# Designing a minibinder against a DUF5071 domain-containing protein

The target is a DUF5071 domain-containing protein from Gammaproteobacteria.

Target sequence: MIPLSKHDLDSVEKLSAASDSEVIAILPDLFKWFEDCNWPVFPAICKRISKLQTGHQTEIKNVLLGQDVILKCNVVGHLFPLMDLAQVLQYRSLLQSLVDNASLEDFTEGLIDYVEIQLSRIAKNT

Starting minibinder sequence: GLEIFLEFAVKEARPGKDENGEDIIELLLENEETGEEREVVIPLQQFLKWAVEISAEAVSDENSEEEQEMYSKAKSSIVGALKTYKRLLEQ

A model of the two together, with the target as the first chain:
Amino acid sequence: MIPLSKHDLDSVEKLSAASDSEVIAILPDLFKWFEDCNWPVFPAICKRISKLQTGHQTEIKNVLLGQDVILKCNVVGHLFPLMDLAQVLQYRSLLQSLVDNASLEDFTEGLIDYVEIQLSRIAKNT
Amino acid sequence: GLEIFLEFAVKEARPGKDENGEDIIELLLENEETGEEREVVIPLQQFLKWAVEISAEAVSDENSEEEQEMYSKAKSSIVGALKTYKRLLEQ
Repeated sequence: MIPLSKHDLDSVEKLSAASDSEVIAILPDLFKWFEDCNWPVFPAICKRISKLQTGHQTEIKNVLLGQDVILKCNVVGHLFPLMDLAQVLQYRSLLQSLVDNASLEDFTEGLIDYVEIQLSRIAKNT
Repeated sequence: GLEIFLEFAVKEARPGKDENGEDIIELLLENEETGEEREVVIPLQQFLKWAVEISAEAVSDENSEEEQEMYSKAKSSIVGALKTYKRLLEQ
């Protein structure tokens, strides 16, 4: 289930049949593949993680509180749109903090645009 | 203050330095309804502060949907200016 390379589609195909418990157990390893959303393995990993109803909070918080704008863009811009709104809602305060503390790079890499889409989604549906 | 970005769109943006070597952004602004143009020079940190404030207003539930759209449009203009700023710095 954990890819050996960015092209290991056979390993990620197994994720679709894996239980949530099995995915949660390897979640830190799966999140390493959020470094580049253009890698062939990324779409399947992102889709599988998006179905989790629990167990994602530590890894997502680590990204959003970290220093890597590209990882943040991939989580907020690619993962969050696929997640149920109830799961994204748990991150509302962190998303607001990303806006309130935005740097030049946060704006120019498009992170704030991604964050605004999710905050608007939350506001319109709650 | 930031209200000018609610009336004017950023047409051009360039990086610069003031006489003390501090980063500035040079803007050409246009009121899209009247065609009025203004040239402004803003410290980069002040422009970023306004960008943050406008972005926060665009998602504030204290604002009407119409107000949120107004701020969102202004935000898009200032983000475009920041992207141009960064691109020109890297040349």

Every structure and binding outcome described here came from computation, and none from experimental measurement.

## 1. V52A

V52A, in the binder's second helix, gave a predicted gain in affinity over the starting design. Valine had touched target D100 and F107, whereas alanine kept only D100. Elsewhere, binder L48 reached target F107 and binder Y85 reached target L104, so the smaller side chain may have let its neighbours settle closer. This mutant became the best design so far.

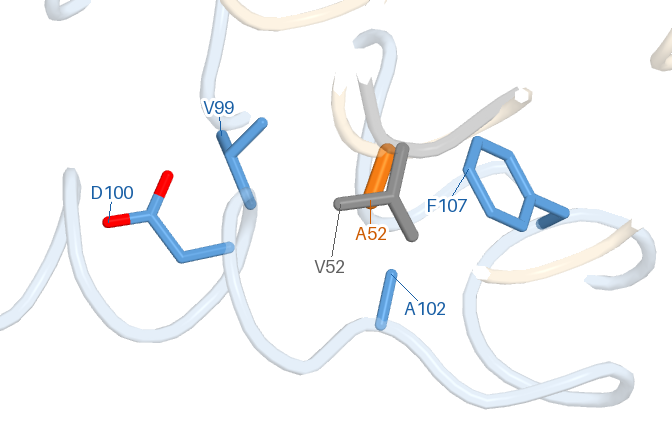
V52A near target D100 and F107, with the old side chain in gray, the new one in orange and target residues in blue. Only one of the repeated predictions is pictured each time, with dashes for its possible hydrogen bonds; some don't hold up in repeat predictions, and the text doesn't count them.

## 2. L82A

Predicted affinity decreased sharply with L82A, in the binder's third helix. Leucine had rested against target L104 and F107, while alanine only grazed L104 and T108. Contacts also rearranged elsewhere, but the likeliest cause was the loss of nonpolar bulk against this hydrophobic patch. Leucine was kept.

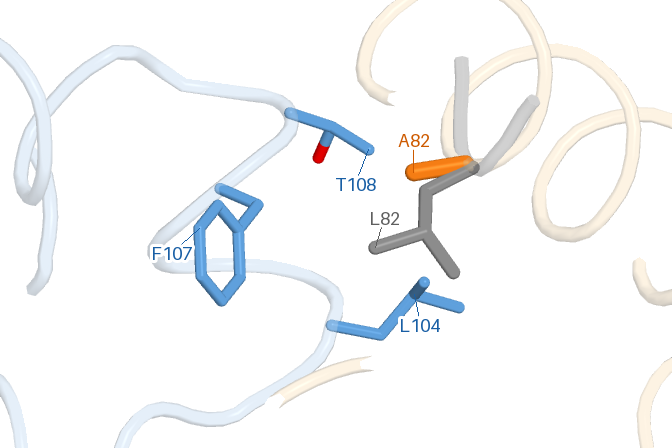
L82A with target L104, F107 and T108.

## 3. L82V

L82V brought a large predicted loss, and the mutant could not be placed reliably on the target. Valine is hydrophobic but shorter than leucine and less suited to helices, so it may have failed to reach target L104 and F107. It was discarded.

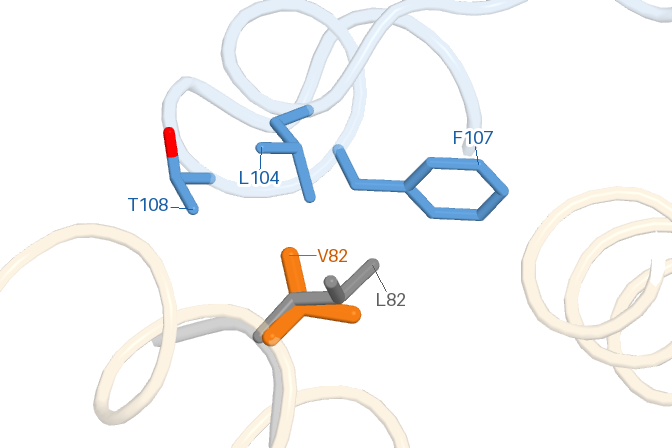
L82V with target L104, F107 and T108.

## 4. L48K

With L48K, in the binder's second helix, predicted affinity increased. Leucine had touched target L104 and F107. Lysine kept F107 and hydrogen-bonded to the backbone of A102, in a target loop, a pairing that suits a long hydrocarbon stem with a polar tip.

The binder also shifted: its A52 moved from target D100 to F107, its S55 hydrogen-bonded to D113 and its A56 met E116, while some other contacts lapsed. The gain may have reflected this whole rearrangement. The mutation was carried forward alongside V52A.

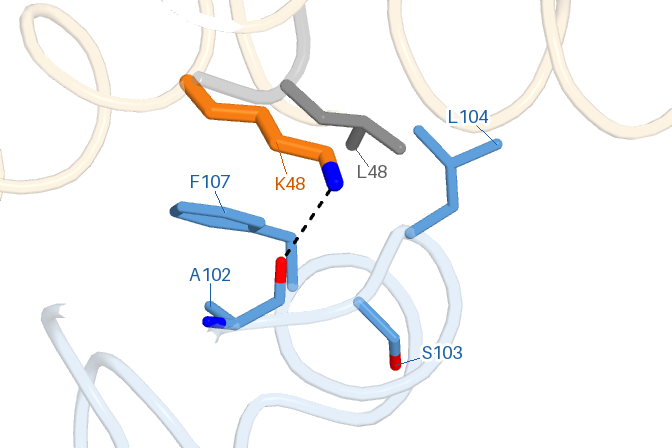
L48K with target A102, S103, L104 and F107.

## 5. V59A

V59A, late in the binder's second helix, left predicted affinity essentially unchanged. Like valine, alanine touched target E116 and I117 and made a backbone hydrogen bond to S120. Valine's extra methyl groups apparently added little, but the best design so far retained them.

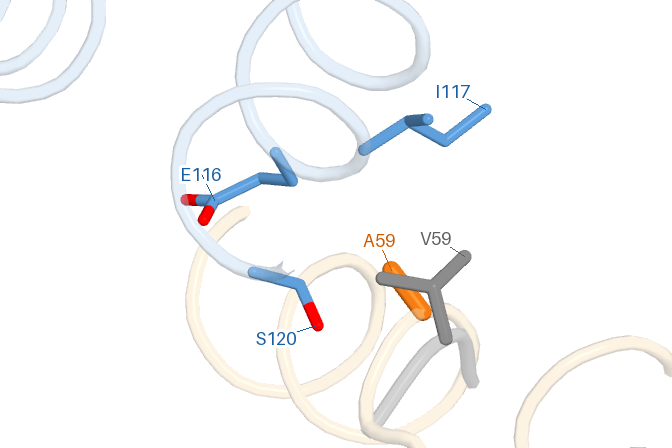
V59A with target E116, I117 and S120.

## 6. A56P

A large predicted loss followed A56P, in the binder's second helix. Alanine had sat against target E116, and no dependable binding arrangement emerged for the mutant. Proline lacks the amide hydrogen needed for helical hydrogen bonding, so it probably distorted this interface helix. Alanine stayed.

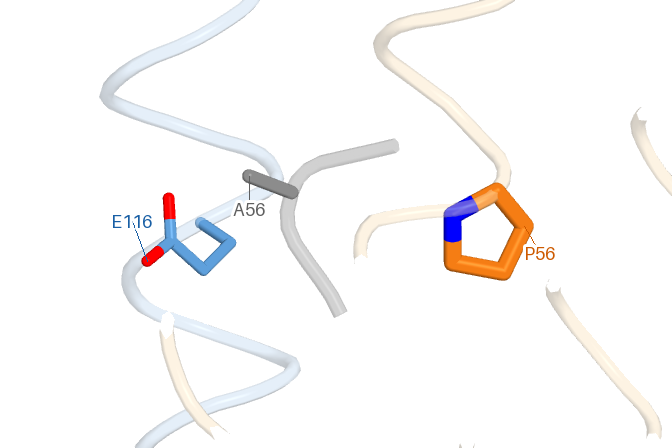
A56P beside target E116, with the mutant laid onto the earlier design's pose.

## 7. K48G

K48G decreased predicted affinity steeply and left the binder's placement uncertain. Glycine had no side chain to replace lysine's contacts with target A102 and F107, and its flexibility may also have weakened the helix. Lysine was retained.

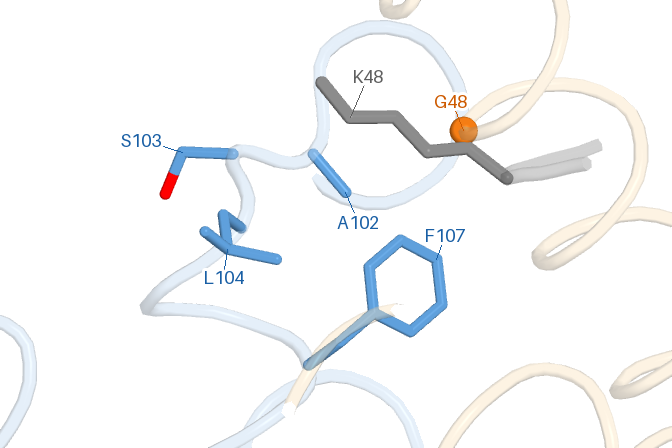
K48G with target A102, S103, L104 and F107.

## 8. A51L

Predicted affinity held steady with A51L, in the binder's second helix. Both residues touched target F107. Binder P15 and F47 gained contact with target L104, but binder Y85 lost it and binder L82 lost F107. Among these and other changes, the added bulk seemed merely to trade contacts, and it was not adopted.

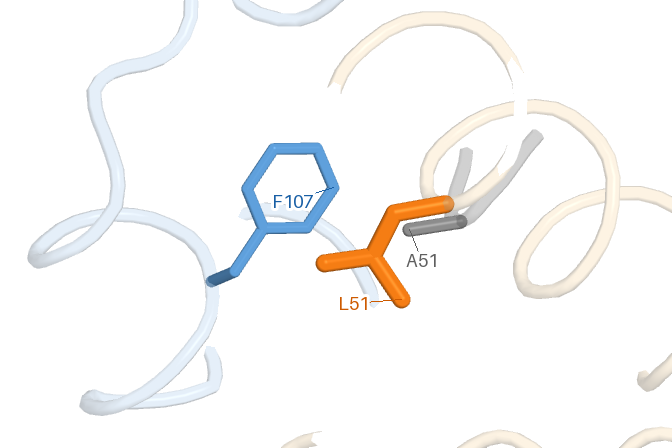
A51L beside target F107.

## 9. S55G

S55G, in the binder's second helix, produced a predicted loss. Serine's hydrogen bond to target D113 disappeared, and glycine only brushed E116. Binder A56 also lost target E116, and binder V59 lost I117, suggesting that this stretch sat less snugly without a side chain at 55. The mutant was set aside.

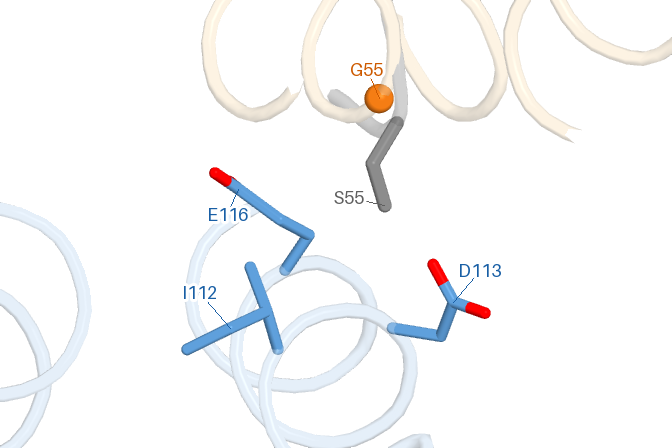
S55G with target I112, D113 and E116.

## 10. S55I

S55I yielded a predicted gain. Isoleucine replaced serine's hydrogen bond to target D113 with close contact against F107, I112, D113 and E116. Although binder V59 lost its backbone hydrogen bond to target S120, filling this partly hydrophobic site apparently outweighed both polar interactions. The mutant, which also carried V52A and L48K, became the best design so far.

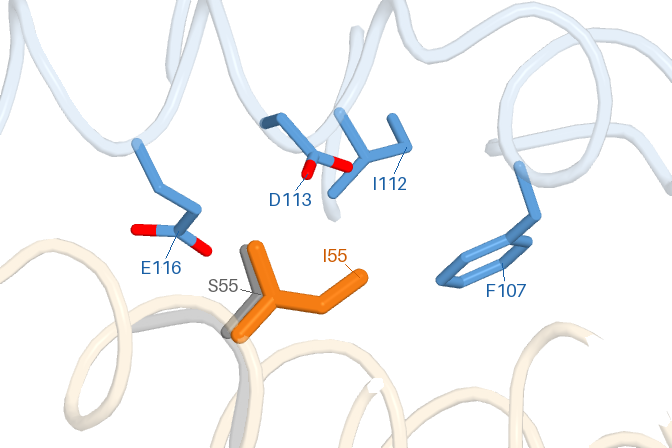
S55I with target F107, I112, D113 and E116.

## 11. K48F

K48F made no appreciable difference to predicted affinity. In the best design so far, lysine touched target L104 as well as F107 and still bonded to the A102 backbone. Phenylalanine gave up that bond but lay against S103, L104 and F107, while binder L82 gained target L104. Broader packing may have compensated for the missing hydrogen bond. Lysine remained.

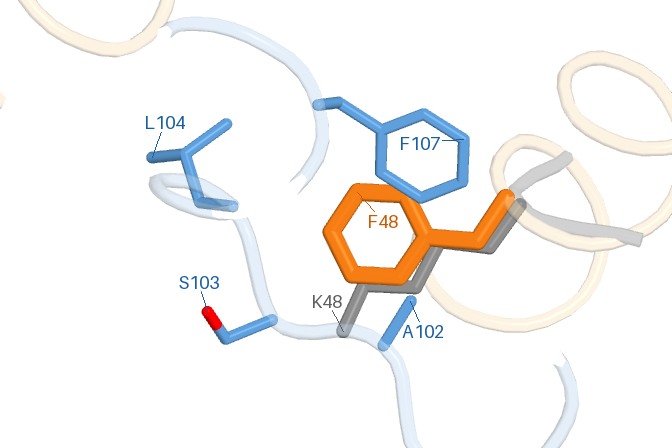
K48F with target A102, S103, L104 and F107.

## 12. L82H

Predicted affinity fell heavily with L82H, and no trustworthy complex was obtained. Leucine had been nestled against target F107, where histidine's flat, polar ring was presumably a poor substitute. Together with the alanine and valine mutants, this suggested a need for both leucine's reach and its nonpolar character, and leucine stayed.

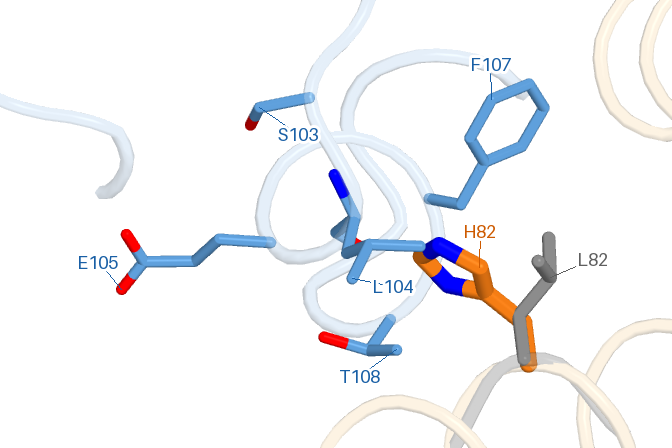
L82H near target L104, F107 and T108, with the mutant laid onto the earlier design's pose.

## 13. I55F

I55F caused a large predicted loss. Phenylalanine still touched target F107, I112 and D113 but lost E116, and binder K86, in the third helix, lost target L104 and E105. The rigid ring may have been too bulky for the site and disturbed the seating of both helices. Isoleucine was kept.

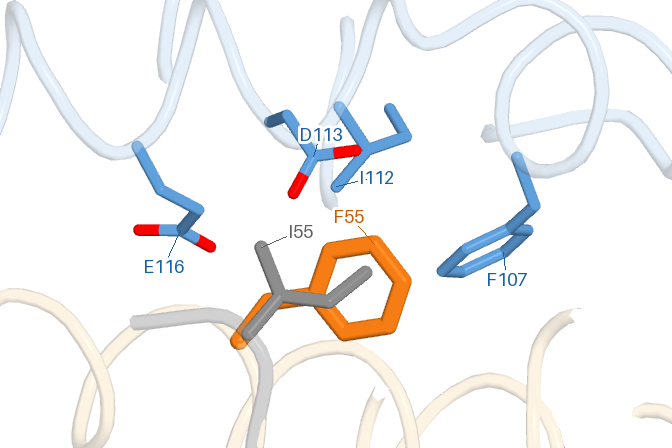
I55F with target F107, I112, D113 and E116.

## 14. A52I

For A52I, predicted affinity was about the same. Alanine had touched target F107, and isoleucine added V99 to that. The site evidently had room for a larger hydrophobic group, but the extra contact brought no clear benefit, so alanine stayed.

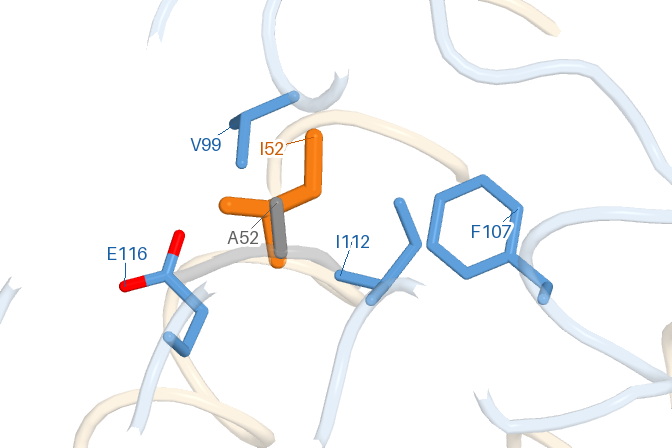
A52I with target V99, F107, I112 and E116.

## 15. A52V

A52V, which restored the starting residue, was also neutral for predicted affinity. Like isoleucine, valine touched target V99 as well as F107. The earlier advantage of alanine therefore seemed to depend on context, perhaps on the binder's position before L48K shifted it. The best design so far was unchanged.

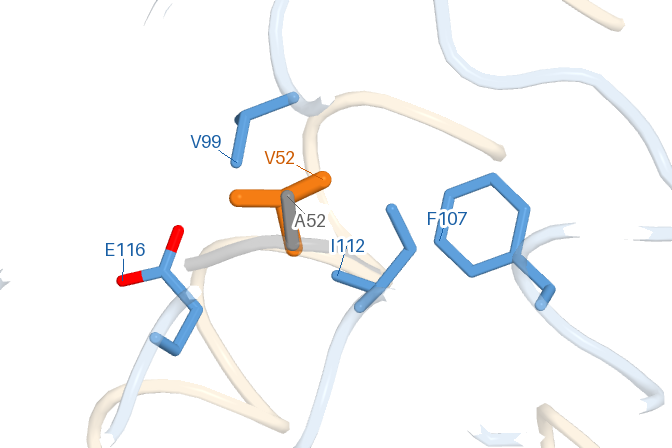
A52V with target V99, F107, I112 and E116.

## 16. K48R

Predicted affinity decreased with K48R. Arginine kept target F107 but lost both L104 and the hydrogen bond to A102, although binder L44 now reached L104. Positive charge alone was evidently not enough: unlike phenylalanine, arginine seemed to offer no broader packing of its own in exchange for the bond. The mutation was dropped.

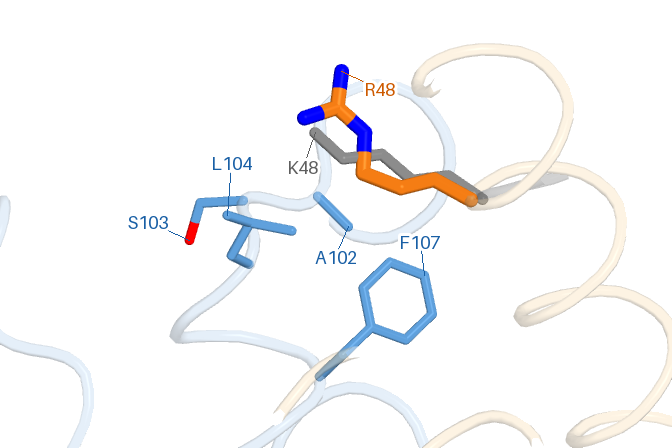
K48R with target A102, S103, L104 and F107.

## 17. D61E

D61E, in the loop after the binder's second helix, gave neither a predicted gain nor a loss. Aspartate and glutamate each formed a salt bridge with target K124, and the flexible loop and lysine probably accommodated either length. Aspartate was retained.

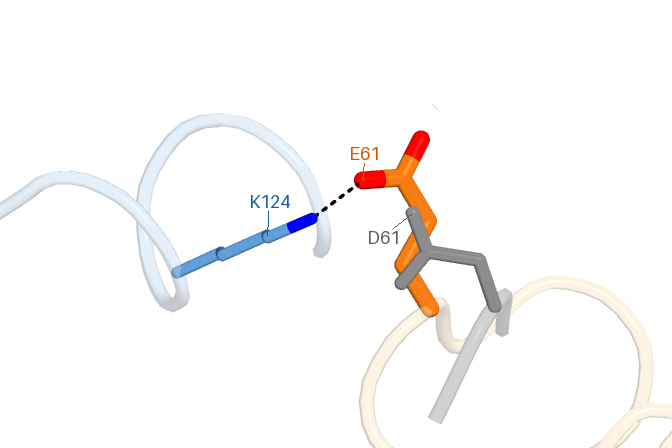
D61E beside target K124.

## 18. A56S

A56S left predicted affinity where it was. Serine sat against target E116 as alanine had, and its hydroxyl added no new interaction. Unlike proline, this small residue presumably left the helix intact. It was not carried forward.

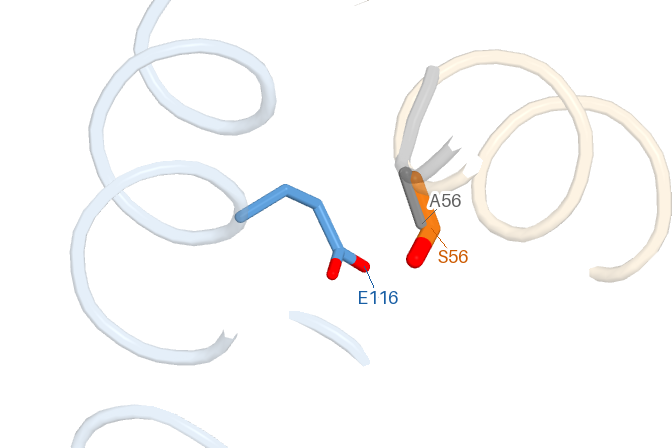
A56S beside target E116.

## The final design

The best design overall was the mutant from trial 10, combining V52A, L48K and S55I. It showed a large predicted gain in affinity over the start, and its interface was modelled with confidence.

Final sequence: GLEIFLEFAVKEARPGKDENGEDIIELLLENEETGEEREVVIPLQQFKKWAAEIIAEAVSDENSEEEQEMYSKAKSSIVGALKTYKRLLEQ

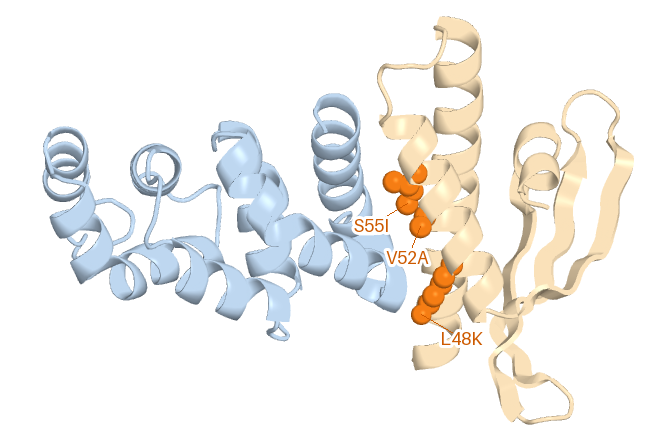
The final complex, with the target in pale blue, the binder in pale orange and the side chains that differ from the start as orange spheres.

## What this target wants from a binder

The predictions favored a binder that surrounded target F107, using positions 48, 51, 52 and 55 of its second helix and 82 of its third. Leucine was preferred at 82, and isoleucine at 55, where it also reached target I112, D113 and E116. Position 48 did best with lysine, which bonded to the target's A102 backbone, or phenylalanine, which covered more of the adjacent surface.

Binder positions 51, 52 and 59 accepted alanine or the larger aliphatic residues tried, 56 accepted alanine or serine, and 61 accepted either acidic residue opposite target K124. Binder K75 formed a salt bridge with target D113, and binder K83, Y85 and K86 lined the target's L104, E105 and T108, though none of these binder residues was mutated.

The predictions disfavored glycine at 48 or 55, proline at 56, arginine at 48, phenylalanine at 55, and shorter or polar replacements for leucine at 82. Around target F107, they favored side chains that fitted the available space over those that simply added bulk.